Scientist: The target is a GyrI-like domain-containing protein from Burkholderiaceae: MPQEGEAIEPMHVDGGLYAVHRLVGPYALIAPTFHALYRGWLPQSGYARDNRPLLEVYRNPAIAGLQHACVTDLMIPIRKD
The starting antibody Fv, numbered sequentially along each chain, heavy (HC) and light (LC), is: VH: EVQLVESGGGLVQPGGSLRLSCAASGFSLNRSFIHWVRQAPGKGLEWVGWIFSVLSFTNYADSVKGRFTISADTSKNTAYLQMNSLRAEDTAVYYCARDRVGDTYSDDGDEPFEYWGQGTLVTVSS VL: DIQMTQSPSSLSASVGDRVTITCRASQDIGRRLAWYQQKPGKAPKLLIYSADDLESGVPSRFSGSGSGTDFTLTISSLQPEDFATYYCQQGEDTLFTFGQGTKVEIK

Backbone model:
Amino acid sequence: MPQEGEAIEPMHVDGGLYAVHRLVGPYALIAPTFHALYRGWLPQSGYARDNRPLLEVYRNPAIAGLQHACVTDLMIPIRKD
Amino acid sequence: EVQLVESGGGLVQPGGSLRLSCAASGFSLNRSFIHWVRQAPGKGLEWVGWIFSVLSFTNYADSVKGRFTISADTSKNTAYLQMNSLRAEDTAVYYCARDRVGDTYSDDGDEPFEYWGQGTLVTVSS
Amino acid sequence: DIQMTQSPSSLSASVGDRVTITCRASQDIGRRLAWYQQKPGKAPKLLIYSADDLESGVPSRFSGSGSGTDFTLTISSLQPEDFATYYCQQGEDTLFTFGQGTKVEIK
């Protein structure tokens, strides 16, 4: 059974500051979850979207029939005002 | 084949409460944004709010914040609009709609409301 | 808050006329604008998205144009089934504000 993602945390990585959300569930959820982060989280976060690419970090291999167990870190580029 | 059906409308007194349902078929609710839009008699469309159920993210128009709550039950593929502290100005036909969220993120503004239900009428009157 | 202002509020036109409806945003919304048609007693129907992209199944007499703050919906040759109310909608500020509507009536 897919689980809701974890809390969103700002994190510095190579290339700058990112907001990171850990998505547990099928890869089909990745795109709509990015939309939700931009629509729901970012406007209330105190951060602005930065002009760098989104990152997806796959934390485990995808296995047929086990899509609900996929773990993907979704990273959106942010900056402090 | 994609279908949204609203239900639960009716007559309610000011200060009362009502819960609307938006039953979805032909797609999975948990991959979609579901919006509520209302239209007062003889007036234009007013966006009420949205839900993305996977994260339990919601957003609301200022006119309904604190009074309305959007929720979803993914096992029933259904979204809900809980309306509390109802006022005469909340009288409207209430629609649910699904926007067009694609396979990959794009920020160029291509998320229109492509599917709408038929609407359910809520009348707030003494 | 992004406000959307449509003009005119209503118009009367004959079959075959060219009809132009405008929508103005209070702020730059890029191309994040959609147009909907609504007939009495029916839900709105998507016509145009991303300012000028025609939705599948919508007749080619409908077209959209504009970017930034000023947008136009054009019906090149009005047909009997086009008498309806038209709404623009912005998607830039995640509040999805609609214009107040333009009623197109037969005359």
């Amino acid at each position: 059974m897919p689980q809701e993602g974890e809390a969103i945390e700002p994190m510095h990585v190579d290339g700058g500051l990112y907001a990171v959300h850990r998505l547990v569930g099928p890869y089909a959820l990745i795109a709509p979850t990015f939309h939700a982060l931009y629509r729901g989280w970012l406007p209330q976060s105190g951060y602005a979207r930065d002009n760098r690419p989104l990152l997806e970090v796959y934390r485990n291999p995808a296995i047929a029939g086990l899509q609900h167990a996929c773990v993907t870190d979704l990273m959106i580029p942010i900056r402090k005002d | 084949e994609v279908q949204l059906v609203e239900s639960g409308g009716g007559l309610v007194q000011p200060g009362g409460s009502l819960r609307l349902s938006c039953a979805a078929s032909g797609f999975s609710l948990n991959r979609s944004f579901i919006h509520w839009v209302r239209q007062a008699p003889g007036k234009g469309l007013e966006w009420v709010g949205w839900i993305f159920s996977v994260l339990s993210f919601t957003n609301y128009a200022d006119s309904v914040k604190g009074r309305f709550t959007i929720s979803a039950d993914t096992s029933k593929n259904t979204a809900y609009l809980q309306m509390n502290s109802l006022r005469a100005e909340d009288t409207a036909v209430y629609y649910c709609a699904r926007d067009r969220v694609g396979d990959t993120y794009s920020d160029d503004g291509d998320e229109p409301f492509e599917y709408w239900g038929q609407g359910t009428l809520v009348t707030v009157s003494s | 808050d992004i406000q959307m202002t449509q003009s005119p509020s209503s118009l009367s036109a004959s079959v075959g006329d060219r009809v132009t409806i405008t929508c103005r945003a209070s702020q730059d919304i890029g191309r994040r604008l959609a147009w909907y048609q609504q007939k009495p007693g029916k839900a709105p129907k998507l016509l145009i998205y991303s300012a000028d992209d025609l939705e599948s199944g919508v007749p080619s007499r409908f077209s959209g144009s504009g970017s930034g703050t000023d947008f136009t919906l054009t019906i090149s040759s009005l047909q009997p089934e086009d008498f309806a109310t038209y709404y623009c909608q912005q998607g830039e500020d995640t509040l999805f504000t609609f214009g107040q509507g333009t009623k197109v009536e037969i005359k």

Colleague: All structures and binding effects here are computed, not measured.

Scientist: What does HC F57->L + D99->Q do?

Colleague: Predicted binding is stronger, making this the baseline. In CDR-H2, F57 lies against target A36, L37 and W41; the smaller leucine meets G40 and W41. In CDR-H3, Q99 gives up aspartate's salt bridge to target R39. The binder also repositions, so neither substitution can be credited alone.

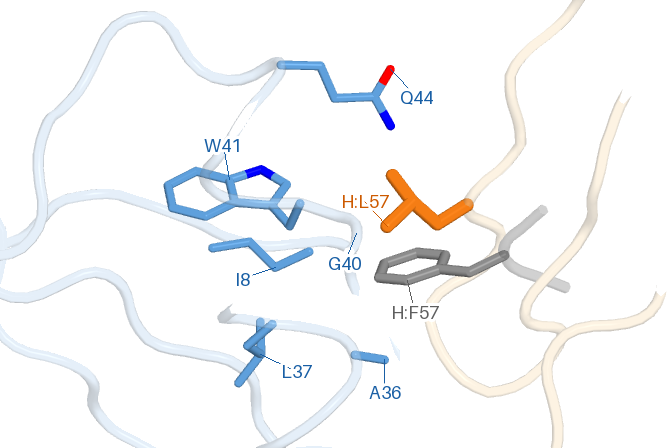
HC F57->L near target A36, L37, G40 and W41, with the old side chain gray, the new orange and the target blue. Each close-up shows one of several predicted models, with close polar atoms joined by dashes; only those that persist from model to model count as bonds in the text.

Scientist: And HC L55->Y?

Colleague: Predicted affinity falls. Tyrosine adds a hydrogen bond to target H21 and reaches E6, but loses leucine's contacts with I8 and L37, while HC F52 leaves target P32 and T33. The ring may be too bulky for this largely nonpolar patch.

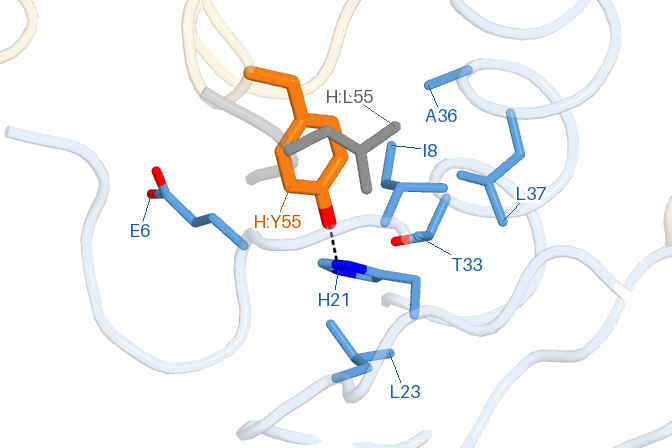
HC L55->Y among target E6, I8, H21, T33 and L37.

Scientist: How about HC L57->I?

Colleague: It is inferior by the score. Isoleucine keeps target G40 and W41 and adds A36, though HC F33 loses target G40. Branching nearer the backbone may fit this helix surface less well.

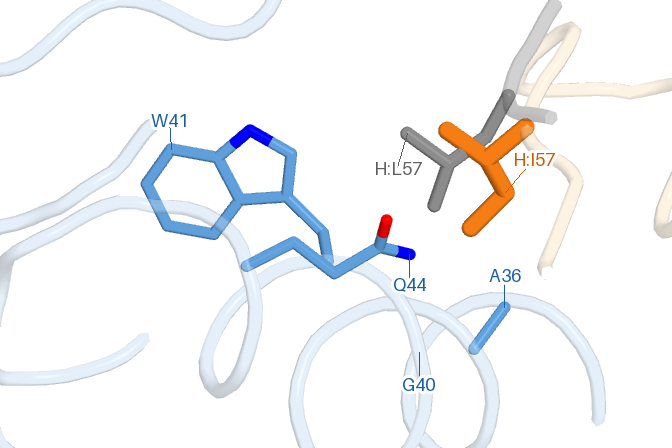
HC L57->I beside target A36, G40 and W41.

Scientist: What happens with HC L57->N + D103->F?

Colleague: The pair is predicted to destabilize the complex greatly. No reliable pose emerges, so the new contacts are unknown. D103 only grazes target A31; replacing the leucine against W41 with a polar amide is a plausible, unproven cause.

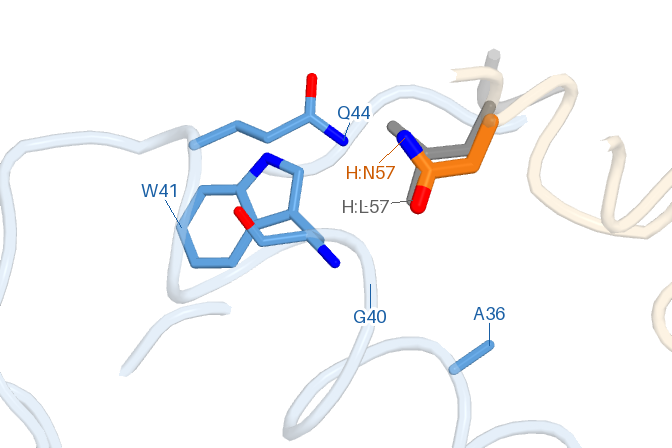
HC L57->N near target G40 and W41.

Scientist: And HC D103->N + Y105->H + D107->Y, in CDR-H3?

Colleague: Predicted binding is about the same, so the baseline stays. Y107 trades a salt bridge to target R49 for packing against A31, F34, H35, Y38 and L54. H105 loses tyrosine's contact with target Y38, and N103 makes no lasting contact. Gains and losses may cancel.

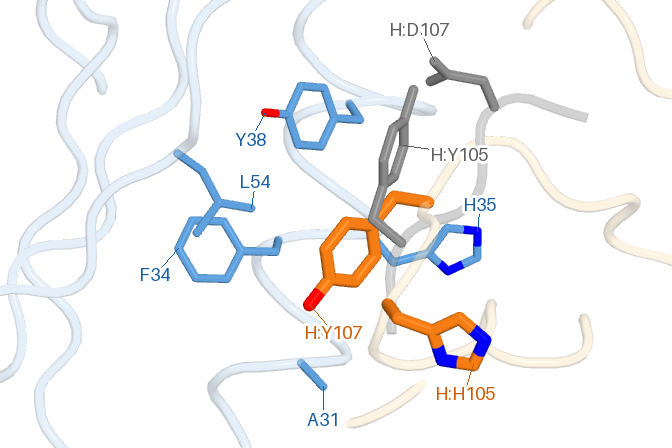
HC D107->Y + Y105->H near target F34, H35, Y38 and L54, with the old binder overlaid on the new pose.

Scientist: What about HC D107->Q alone?

Colleague: Predicted affinity holds level. The salt bridge to target R49 disappears without replacement, suggesting it contributes little, as is common for charge pairs exposed to water.

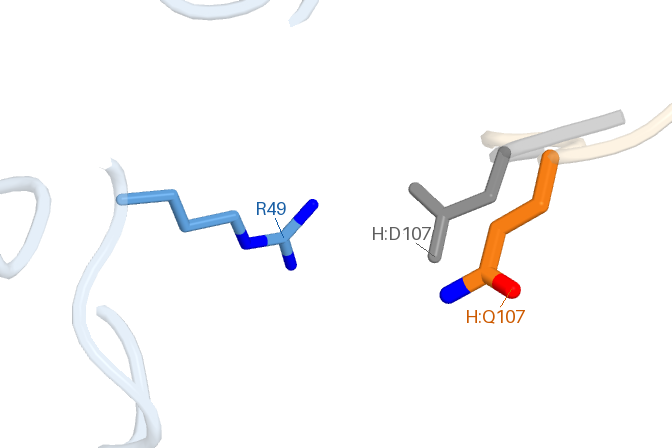
HC D107->Q near target R49.

Scientist: And HC D103->G?

Colleague: The score is essentially unchanged. Either residue just brushes target A31, so this side chain seems dispensable. HC E111 gains contact with target R39, but the baseline stands.

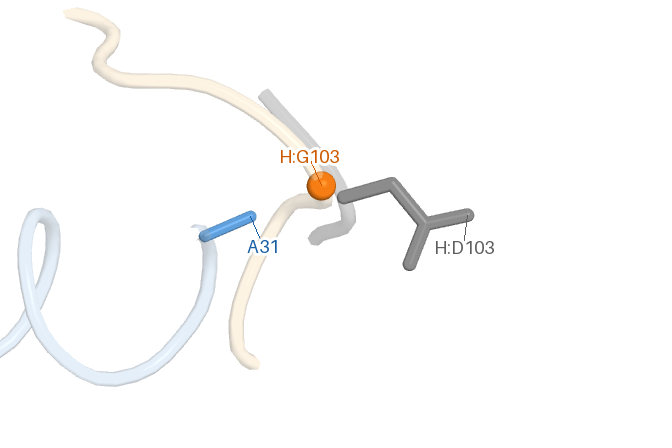
HC D103->G beside target A31.

Scientist: What does HC V101->Q do?

Colleague: It is predicted to stabilize the complex and joins the baseline. Valine rests on target H35, whereas the longer glutamine reaches P32. HC V54 regains target L29, and LC R32 moves off target R39. Better reach or less crowding of positive charges could explain the gain.

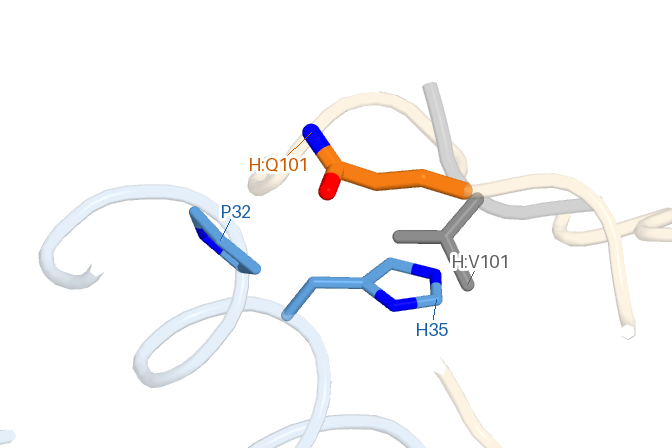
HC V101->Q near target P32 and H35.

Scientist: How does HC G102->L + G109->D + E111->D fare?

Colleague: Predicted binding hardly changes, and none is kept. L102 swaps a backbone hydrogen bond to target H35 for packing, and position 109 still has no stable contact. Contacts with target L29 and P32 are lost, but D111 preserves the hydrogen bond to H35 and salt bridge to R39.

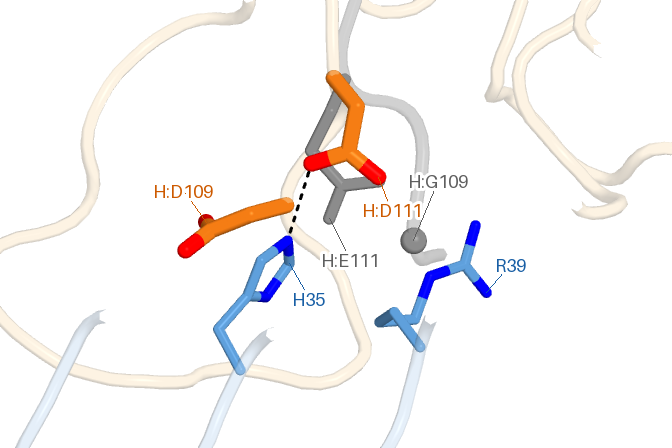
HC E111->D + G109->D near target H35 and R39.

Scientist: And HC T58->S + G102->Q + E111->W?

Colleague: Predicted binding is weaker. W111 still touches target H35 but loses the hydrogen bond and the R39 salt bridge. Q102 drops its backbone bond to target H35, while position 58 skims Q44 as before. The lost polar pairing may be responsible, though no substitution is isolated.

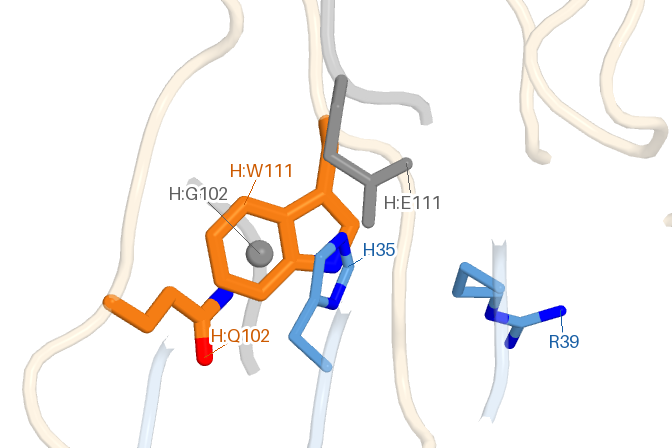
HC E111->W + G102->Q near target H35 and R39.

Scientist: What about HC P112->V?

Colleague: Predicted affinity rises, giving a new baseline. Neither residue has a lasting target contact, but HC D110 takes over target H35 from HC E111 and forms a salt bridge to target R39. Removing proline's backbone restraint probably lets CDR-H3 present its acids differently.

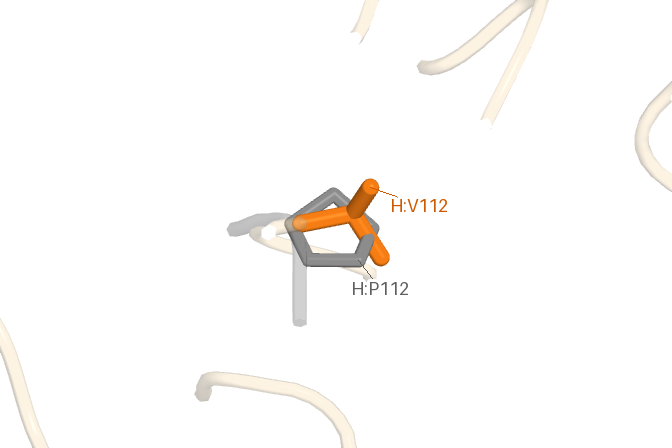
HC P112->V, with no target residue close enough to draw.

Scientist: And HC F33->I, in CDR-H1?

Colleague: It is far inferior by the score, and no dependable pose is found. Phenylalanine covers target H35, A36 and G40. Small helix residues leave room for a broad, flat ring, which isoleucine presumably cannot mimic.

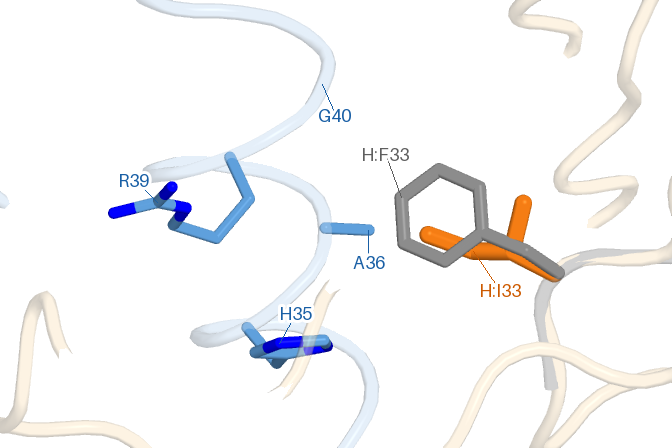
HC F33->I beside target H35, A36 and G40.

Scientist: What comes of HC F52->Y + N59->S + Y105->F?

Colleague: Predicted binding is stronger, and all three enter the baseline. Y52 keeps target A36 but leaves P32 and T33; S59 eases away from Q44; F105 retains R49 and L54. Elsewhere, HC R31 forms a salt bridge with target E4, while HC F33 and the LC D93 backbone engage target R39. Those additions may explain the gain, but no single substitution can claim it.

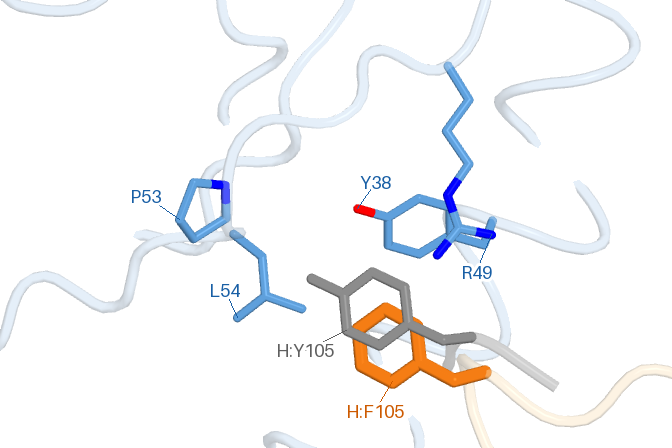
HC Y105->F near target Y38, R49 and L54.

Scientist: How about HC F33->L?

Colleague: Predicted affinity falls sharply, again without a trustworthy pose. The baseline ring spans target A36, R39 and G40. Since both leucine and isoleucine fare badly, hydrophobicity alone seems insufficient here.

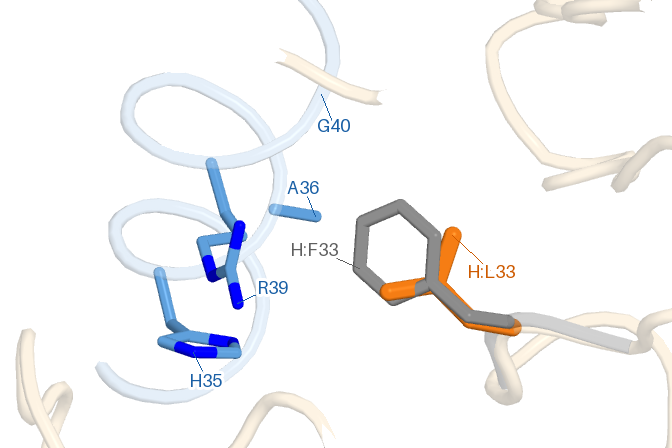
HC F33->L near target A36, R39 and G40, overlaid on the baseline pose.

Scientist: And HC G102->R + T104->S + LC F96->L?

Colleague: Predicted binding is much weaker. Positions 102 and 104 both lose hydrogen bonds to target H35, and 104 also leaves Y38. LC L96 loses a marginal contact with target R39. The binder shifts, breaking the salt bridge to target E4. Arginine may also be unwelcome near target R39, but the causes cannot be separated.

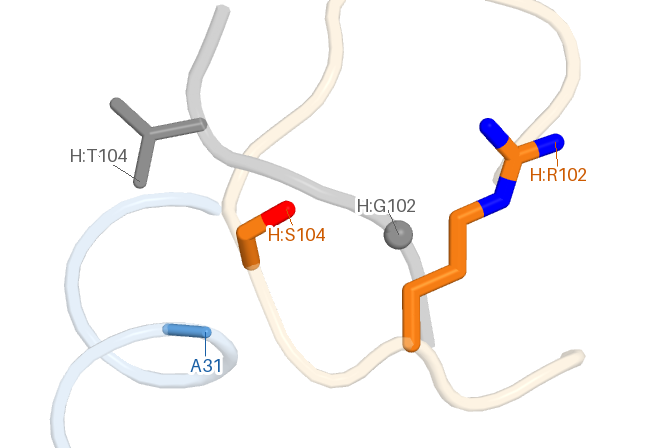
HC T104->S + G102->R near target A31, with the old binder overlaid on the new pose.

Scientist: What does HC Y52->R do?

Colleague: It is predicted to destabilize the complex severely, leaving no credible pose. Tyrosine sits on target A36, as phenylalanine does in earlier variants. A flexible, charged chain probably suits that nonpolar spot poorly.

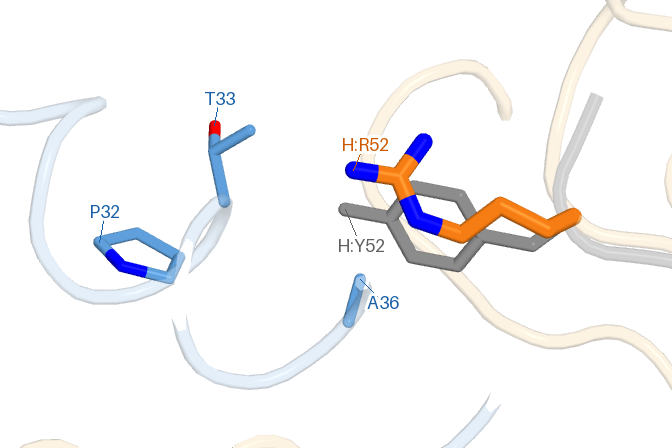
HC Y52->R near target P32, T33 and A36, overlaid on the baseline pose.

Scientist: Which design comes out best?

Colleague: The one carrying HC F52->Y + F57->L + N59->S + D99->Q + V101->Q + Y105->F + P112->V. Its modelled interface is confident and its predicted binding far stronger than at the start: VH: EVQLVESGGGLVQPGGSLRLSCAASGFSLNRSFIHWVRQAPGKGLEWVGWIYSVLSLTSYADSVKGRFTISADTSKNTAYLQMNSLRAEDTAVYYCARQRQGDTFSDDGDEVFEYWGQGTLVTVSS VL: DIQMTQSPSSLSASVGDRVTITCRASQDIGRRLAWYQQKPGKAPKLLIYSADDLESGVPSRFSGSGSGTDFTLTISSLQPEDFATYYCQQGEDTLFTFGQGTKVEIK

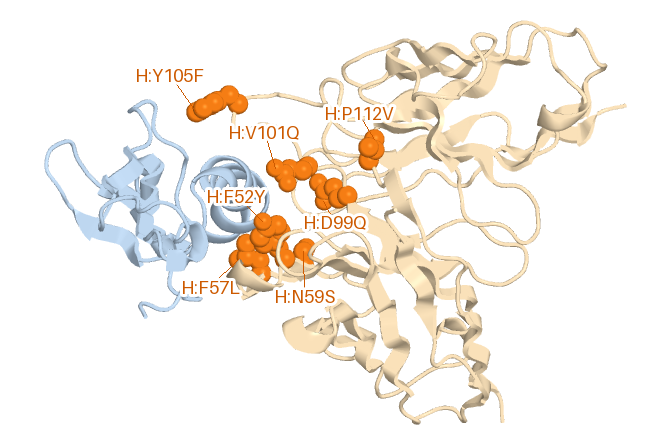
The final complex, with the target pale blue, the binder pale orange and substituted side chains as orange spheres.

Scientist: So what does this target want from a binder?

Colleague: The predictions favor close nonpolar coverage of the target helix around A36, L37, G40 and W41, using aromatic rings at HC 33 and 52 and leucines at HC 55 and 57. Target H35 and R39 favor polar partners: an acid such as HC D110, and hydrogen bonds from HC G102, HC T104 and the CDR-L3 backbone. Glutamine at HC 101 suits target P32, and valine at HC 112 seems to help indirectly. HC 103 and 107 look tolerant.

They disfavor aliphatic replacements at HC 33, arginine at 52, tyrosine at 55, isoleucine at 57, and combinations that strip several hydrogen bonds from target H35.